Design review of an antibody Fv against a Vibrionaceae NIPSNAP domain-containing protein

Target sequence: MAIVELREYKLRPGMMKKWLVWMESQILPYQISKGMKVLNTFTHEDEQGEQWFIWLREFQSMEHREEVYARTYNEWWKETMRPKVFEHIYENEVRVRLLSPQTLMD

Starting Fv, with heavy (HC) and light (LC) chains each numbered sequentially: VH: EVQLVESGGGLVQPGGSLRLSCATSGYTVGDYFNHWMRQAPGKGLEWVAGIKALKGSTSYADSVKGRFTISVDKSKNTLYLQMNSLRAEDTAVYYCARPAGGLSSDFSNSINVWGQGTLVTVSS VL: DIQMTQSPSSLSASVGDRVTITCRASQDIDGYLNWYQQKPGKAPKLLIYYAKFLASGVPSRFSGSGSGTDYTLTISSLQPEDFATYYCQQGDSLPLTFGAGTKVEIK

Modelled complex:
């Protein structure tokens, strides 16, 4: 059963522009090359002025998600990329929701 | 606001059973890796069990394996710990706990949300 | 299982002092080391994740450092509200394991 993963990241002060450049130039091409299907990306400023990056990723099943995650989040990612992600976002503010896609439009 | 509220603690005799509940709000329990932690009086923190309900996977500390069962009721958004064959060394405050990152293994396994705890006392 | 050795077990310090707490893992944990503060009767509160990154809402007087097996939590200028027990925790592998804690008392 297909699933969509909604993820929301709160950016550290002053990091949104750098984050978007890095997402476009390196993170997205890499993750897509490993099988990640990214549906959309968004930004949002909340009532306190905090900056959020929001994105949606689709998988054919939970099993497929695990396969894509294993290919994507390998030792190189854990050692090289993950610390850089933490330089941009607050891990403890990450929000995740799993969604069931619905075909309601023609 | 994310909240975790434990209940079901109490006094029980060795060999007895107890079920702990963790009512969750502000998130969907199946969207995250959920844990039980415990802390014996005057002692440090110990991981007890974890569940990724949508993956159908569970994990347990060796000290409780075969005696404790972690589970989720998605319709009630509630995490459970069924504790059987209780021993004196199981006496502790039990916390439910949630890491960041949902079901992801791409984060630090830090625990950013904790309940208030419920005391389990195993004594004759 | 990865054992976490935390020192000291307790310390006393004055307001304004610099406090340092250390944590050693029994094997390389690649920086997957988290720090918590716990006050009596309360659940732990996350301070620092991945060795050095401050959780949101945590004062900048807290900092973390280290790599491999050796990690340090520093409070640059101790405040009265920092009276608590501090725990390190490795996040590299299950079972998640914690240090025995460091009780910080204000003179």
């Amino acid at each position: 059963m297909a699933i969509v993963e909604l993820r929301e990241y709160k950016l550290r002060p002053g990091m949104m522009k750098k984050w978007l450049v890095w997402m476009e130039s390196q993170i997205l091409p890499y993750q897509i090359s490993k099988g990640m299907k990214v549906l959309n990306t968004f930004t949002h400023e909340d009532e306190q002025g905090e900056q959020w990056f929001i994105w949606l990723r689709e998988f054919q099943s939970m099993e497929h998600r695990e396969e894509v995650y294993a290919r994507t989040y390998n030792e190189w990612w854990k050692e090289t990329m993950r610390p850089k992600v933490f330089e941009h976002i607050y891990e403890n503010e990450v929000r995740v929701r799993l969604l069931s896609p619905q075909t309601l439009m023609d | 606001e994310v909240q975790l509220v434990e209940s079901g603690g109490g006094l029980v005799q060795p060999g007895g059973s107890l079920r702990l509940s963790c009512a969750t709000s502000g998130y969907t329990v199946g969207d995250y890796f959920n844990h039980w932690m415990r802390q014996a009086p005057g002692k440090g923190l110990e991981w007890v069990a974890g569940i990724k309900a949508l993956k159908g996977s569970t994990s347990y500390a060796d000290s409780v394996k075969g005696r404790f069962t972690i589970s989720v009721d998605k319709s009630k958004n509630t995490l459970y710990l069924q504790m059987n064959s209780l021993r004196a060394e199981d006496t502790a405050v039990y916390y439910c706990a949630r890491p960041a990152g949902g079901l992801s293994s791409d984060f630090s396994n830090s625990i950013n949300v904790w309940g208030q705890g419920t005391l389990v006392t195993v004594s004759s | 299982d990865i054992q976490m050795t935390q020192s000291p077990s307790s310390l006393s310090a004055s307001v304004g002092d610099r406090v340092t707490i250390t944590c050693r893992a029994s094997q390389d944990i690649d920086g997957y080391l988290n720090w918590y503060q716990q006050k009596p009767g309360k659940a732990p509160k996350l301070l620092i994740y991945y060795a050095k990154f401050l959780a949101s809402g945590v004062p900048s007087r807290f900092s973390g450092s280290g790599s491999g097996t050796d990690y340090t939590l520093t409070i640059s200028s101790l405040q009265p509200e920092d009276f608590a027990t501090y725990y390190c925790q490795q996040g590299d592998s299950l079972p998640l394991t914690f240090g025995a804690g460091t009780k910080v008392e204000i003179k």

All structures and binding outcomes here come from prediction, not measurement.

Once HC D31Y + LC F53L is adopted, the binder is predicted to bind more loosely. In the incumbent, the best design so far, HC D31 lies against target R97 and L98 and hydrogen-bonds to the L98 backbone, while LC F53 rests on target F86 and E87. The mutant has no reliable pose, so either change could be responsible.

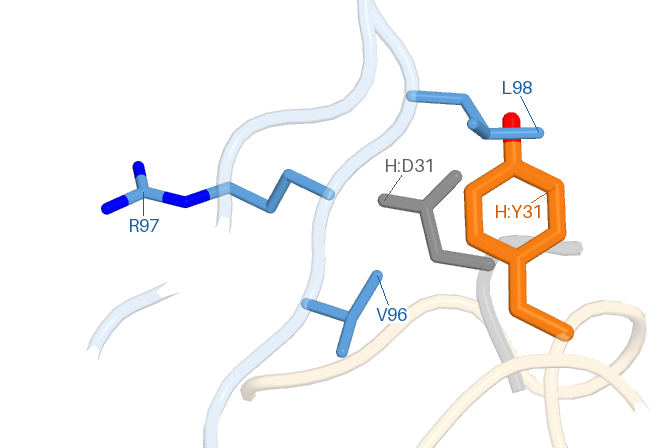
HC D31Y beside target V96, R97 and L98, with the old side chain gray, the new one orange and target residues blue. Each close-up shows one of several predicted models, with close polar atoms joined by dashes; the description keeps to bonds found in a majority of the models.

The predicted effect of HC S105G + HC S110K on binding is a large reduction. In the incumbent's CDR-H3, the HC S105 backbone bonds to target R82, and HC S110 bonds to target E91. Glycine may loosen the loop, and lysine may be too long despite its complementary charge, but the mutant's placement is too uncertain to tell.

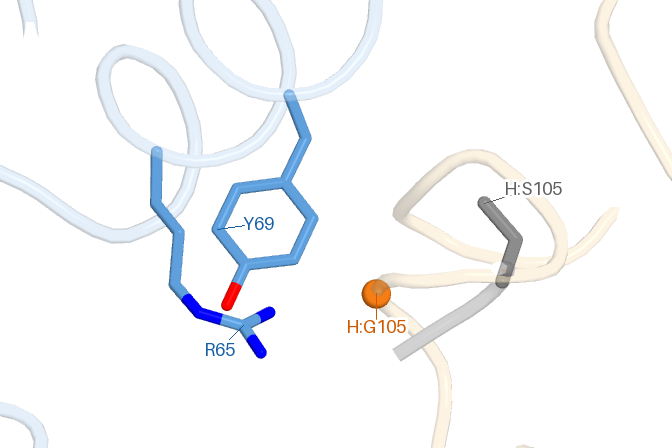
HC S105G with target R65 and Y69.

HC K55V is expected to improve binding. The CDR-H2 lysine touches target M62 and forms a salt bridge with target E66, whereas valine only leans on E66. New hydrogen bonds join the HC G101 backbone to target R7, and LC Y32 to the target K78 backbone. The salt bridge appears dispensable, perhaps because a compact side chain lets the Fv settle better. This mutant becomes the incumbent.

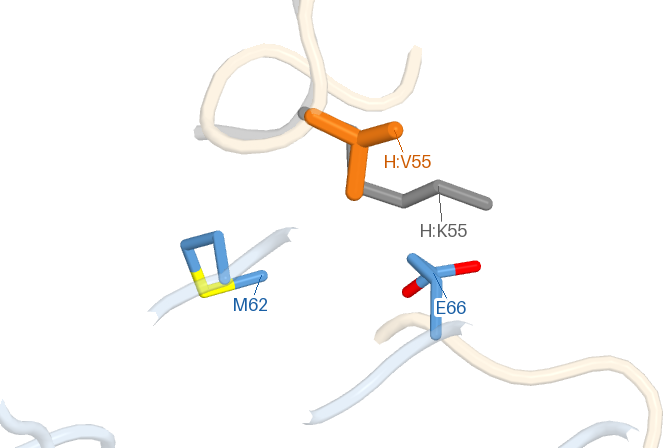
HC K55V with target M62 and E66.

Bearing HC S110G + LC Y50M, the binder is predicted to bind far less strongly. Glycine removes the hydroxyl that bonds to target E91, and methionine replaces a ring lying on target P83 and F86. No dependable pose emerges, and either loss could matter.

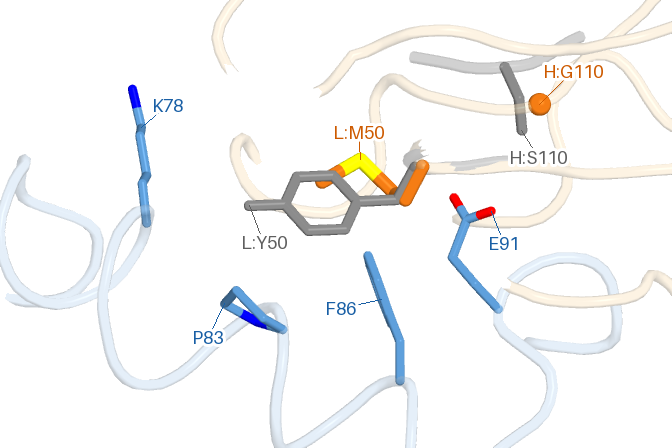
LC Y50M and HC S110G with target K78, P83, F86 and E91.

With HC Y32D + HC L103F adopted, the modelled binding is looser. HC Y32 covers target V96 and bonds to its backbone, but aspartate makes no lasting contact. HC F103 keeps the leucine's contact with target L98 and adds V96, while HC G101 loses its bond to target R7. The new ring seemingly cannot compensate for the lost tyrosine.

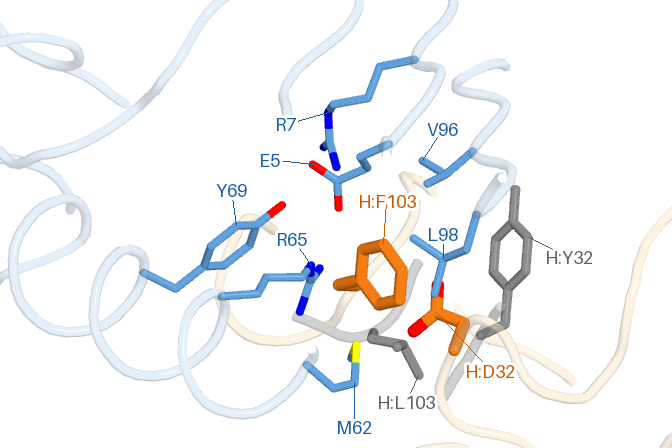
HC L103F and HC Y32D with target E5, R7, M62, R65, Y69, V96 and L98.

Judged against the incumbent, LC F53E + LC A55H sharply reduces predicted binding. In CDR-L2, glutamate replaces a ring that sits on target F86 and acidic E87, and histidine adds bulk where alanine meets target N92. Repulsion and crowding are plausible causes, though there is no trustworthy pose to check.

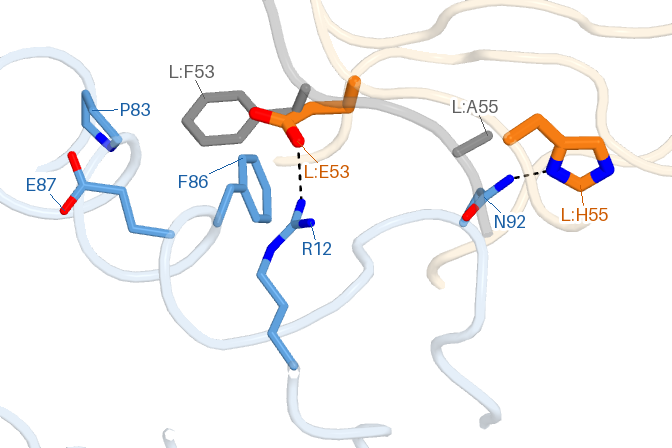
LC F53E and LC A55H with target R12, P83, F86, E87 and N92.

HC L54V + HC S104V is expected to weaken binding. HC L54 spans target M62 and L98, but the shorter valine reaches only M62. HC V104 gives up the serine's contact with target Y69. Although HC V55 picks up M62, lost reach at HC 54 or lost polarity at HC 104 may outweigh that gain.

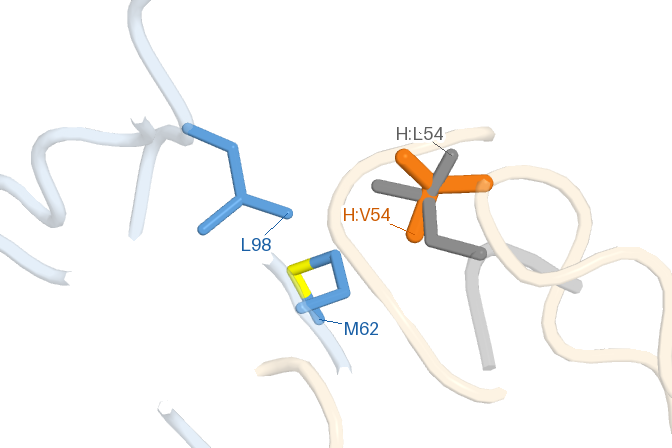
HC L54V with target M62 and L98.

Carrying HC G101Y + LC Y49R, the binder is predicted to bind much less strongly. HC G101 bonds to target R7 through its backbone and may have no room for a ring. The framework residue LC Y49 contacts target F86 and E91 and bonds to R12 and the I89 and E91 backbones. Arginine there could repel R12, but the mutant cannot be placed with confidence.

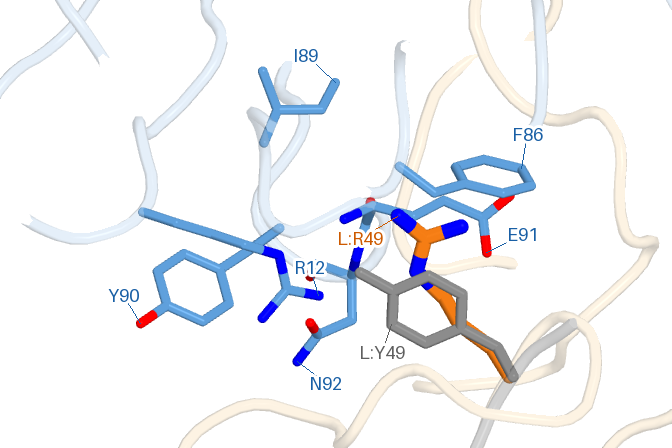
LC Y49R, laid onto the earlier design's pose, with target R12, F86, I89, Y90, E91 and N92.

Once HC G30E + LC Y49N is adopted, the binder is predicted to bind far more tightly. HC G30 only grazes target L98, and glutamate finds no steady partner. LC N49 trades the tyrosine's wider network for packing and a hydrogen bond with target E91. Nearby, LC Y50 gains a bond to the target K78 backbone, while HC V55 shifts from target E66 to M62. A small amide may fit better beside E91, although neither change is isolated. Both carry forward.

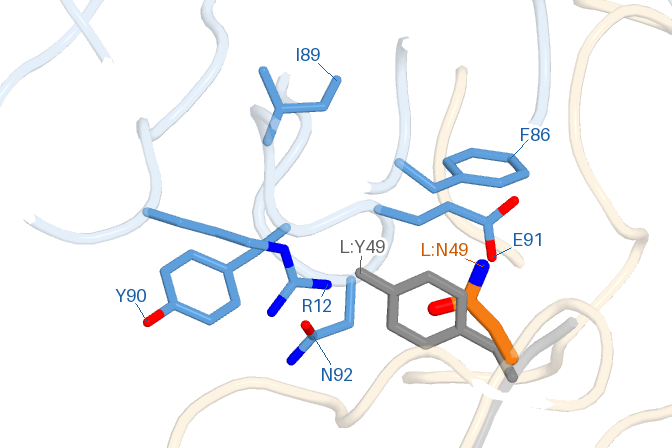
LC Y49N with target R12, F86, I89, Y90, E91 and N92.

The computed effect of HC S105K + HC S108P is a large drop in binding. HC S108 holds target E91 through both backbone and side chain. Proline has neither an amide hydrogen nor a hydroxyl, and it rests on target F86 instead. HC K105, like the serine, only brushes the target, so the lost E91 bonds are the likelier cause.

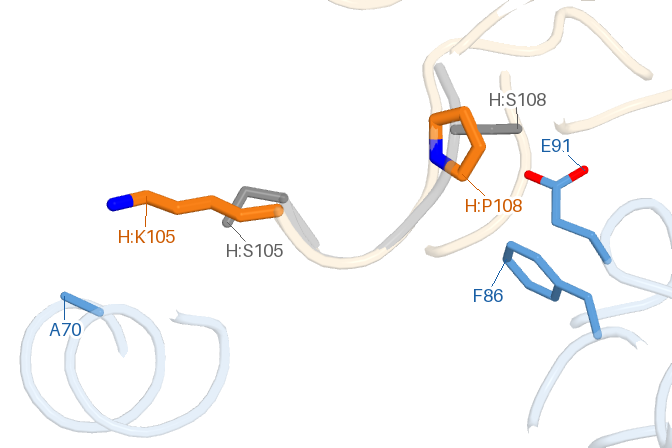
HC S108P and HC S105K with target A70, F86 and E91.

HC D31E + LC N49Y is expected to weaken binding greatly. HC E31 keeps the aspartate's contacts with target R97 and L98, and LC Y49 recovers its original network. Yet HC Y32, L54 and V55 lose their packing on target V96, L98 and M62, respectively. This fits a preference for asparagine at LC 49, though the longer HC E31 could also displace the heavy chain.

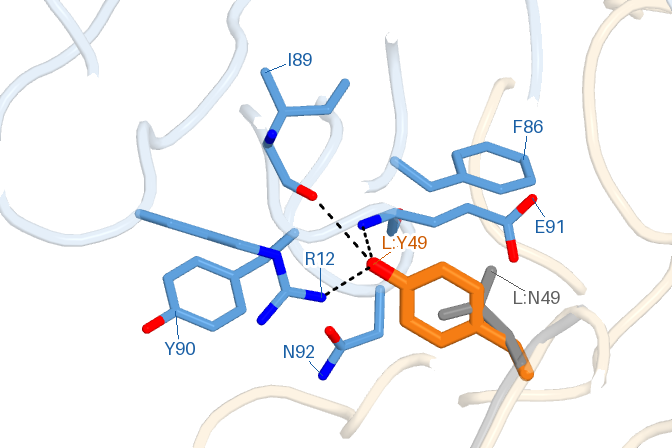
LC N49Y with target R12, F86, I89, Y90, E91 and N92.

Bearing HC D31G + LC F53I, the binder is modelled to bind far less strongly. Glycine removes the side chain lying on target R97 and L98, and isoleucine replaces the flat ring over target P83, F86 and E87. Again, changing both positions leaves no reliable pose, and their roles cannot be separated.

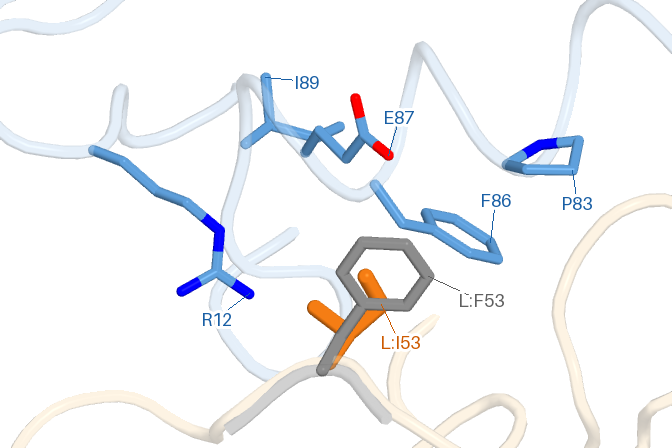
LC F53I with target R12, P83, F86, E87 and I89.

With HC G101P + HC S104T in place, predicted binding is much looser. Both original residues only skim the target, whereas proline presses on target V94 and V96 and threonine on target Y73. Meanwhile HC D31, L54 and V55 lose contact with target R97, L98 and M62, respectively. A stiffer, bulkier CDR-H3 may push the neighboring loops away.

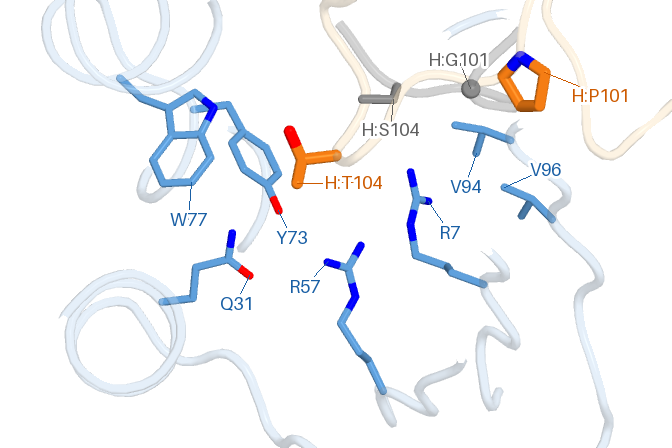
HC S104T and HC G101P, with the old binder laid onto the new pose, near target R7, Q31, R57, Y73, W77, V94 and V96.

The predicted effect of HC A100V on binding is a reduction. Valine keeps the alanine's contact with target E91 and adds N92, and CDR-H3 gains bonds to target R7, R65 and Y69. However, HC L54 leaves target L98, and LC Y50 loses its bond to target K78. Extra bulk may shift the fit, but the contacts do not clearly explain the result.

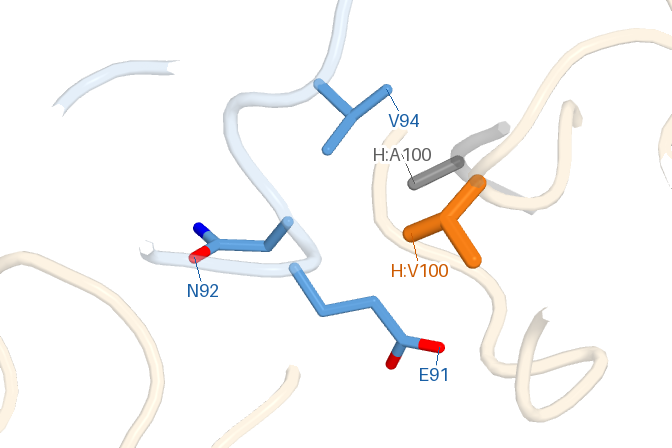
HC A100V with target E91, N92 and V94.

HC L54I + LC Y32R is expected to improve binding. Isoleucine still spans target M62 and L98. Arginine gives up the tyrosine's packing and hydrogen bond with target R82 and puts a positive charge near K78 and R82, which looks unfavorable. The gain may come from new backbone bonds, from HC G101 to target V94 and from HC L103 to target R65. Neither change can be credited alone, and both are kept.

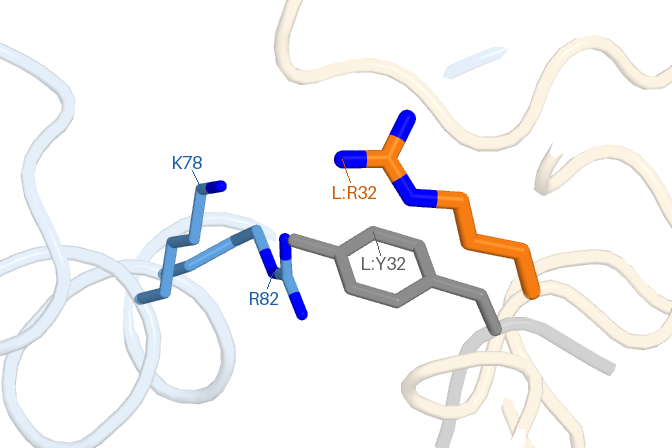
LC Y32R with target K78 and R82.

The best design overall carries HC G30E + HC L54I + HC K55V + LC Y32R + LC Y49N. It has a confidently modelled interface and is predicted to bind far better than the start.

Final sequence: VH: EVQLVESGGGLVQPGGSLRLSCATSGYTVEDYFNHWMRQAPGKGLEWVAGIKAIVGSTSYADSVKGRFTISVDKSKNTLYLQMNSLRAEDTAVYYCARPAGGLSSDFSNSINVWGQGTLVTVSS VL: DIQMTQSPSSLSASVGDRVTITCRASQDIDGRLNWYQQKPGKAPKLLINYAKFLASGVPSRFSGSGSGTDYTLTISSLQPEDFATYYCQQGDSLPLTFGAGTKVEIK

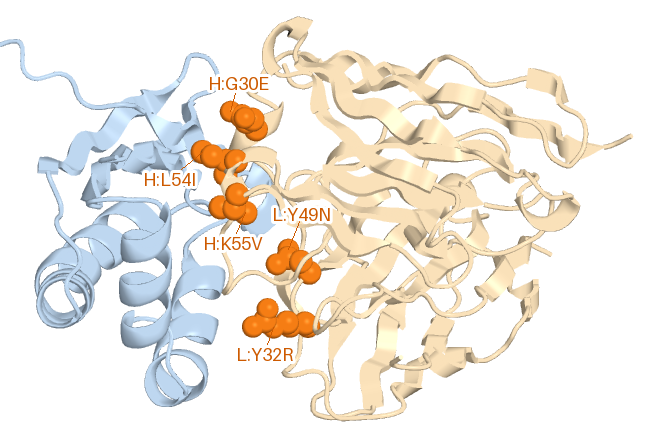
The final complex, with the target pale blue, the binder pale orange and side chains that differ from the start as orange spheres.

The predictions favor small polar partners around target E91: serine at HC 108 and 110 and asparagine at LC 49. Beside them, the helical patch around target F86 suits aromatic rings at HC 107, LC 50 and LC 53. In the final model, target R82 forms salt bridges with HC D106 and LC D30, while LC S56 bonds to target N92 and E93.

On the heavy-chain side, the models favor HC D31 and Y32 bonding to the target's V96 to L98 strand, a hydrophobic HC 54 long enough to span target M62 and L98, and valine over lysine at HC 55. They disfavor added bulk at HC 100, 101 and 104, proline in CDR-H3 and nonaromatic residues at LC 53. Only HC K55V and HC A100V are tested alone, so the other preferences are inferred from paired changes or modelled contacts.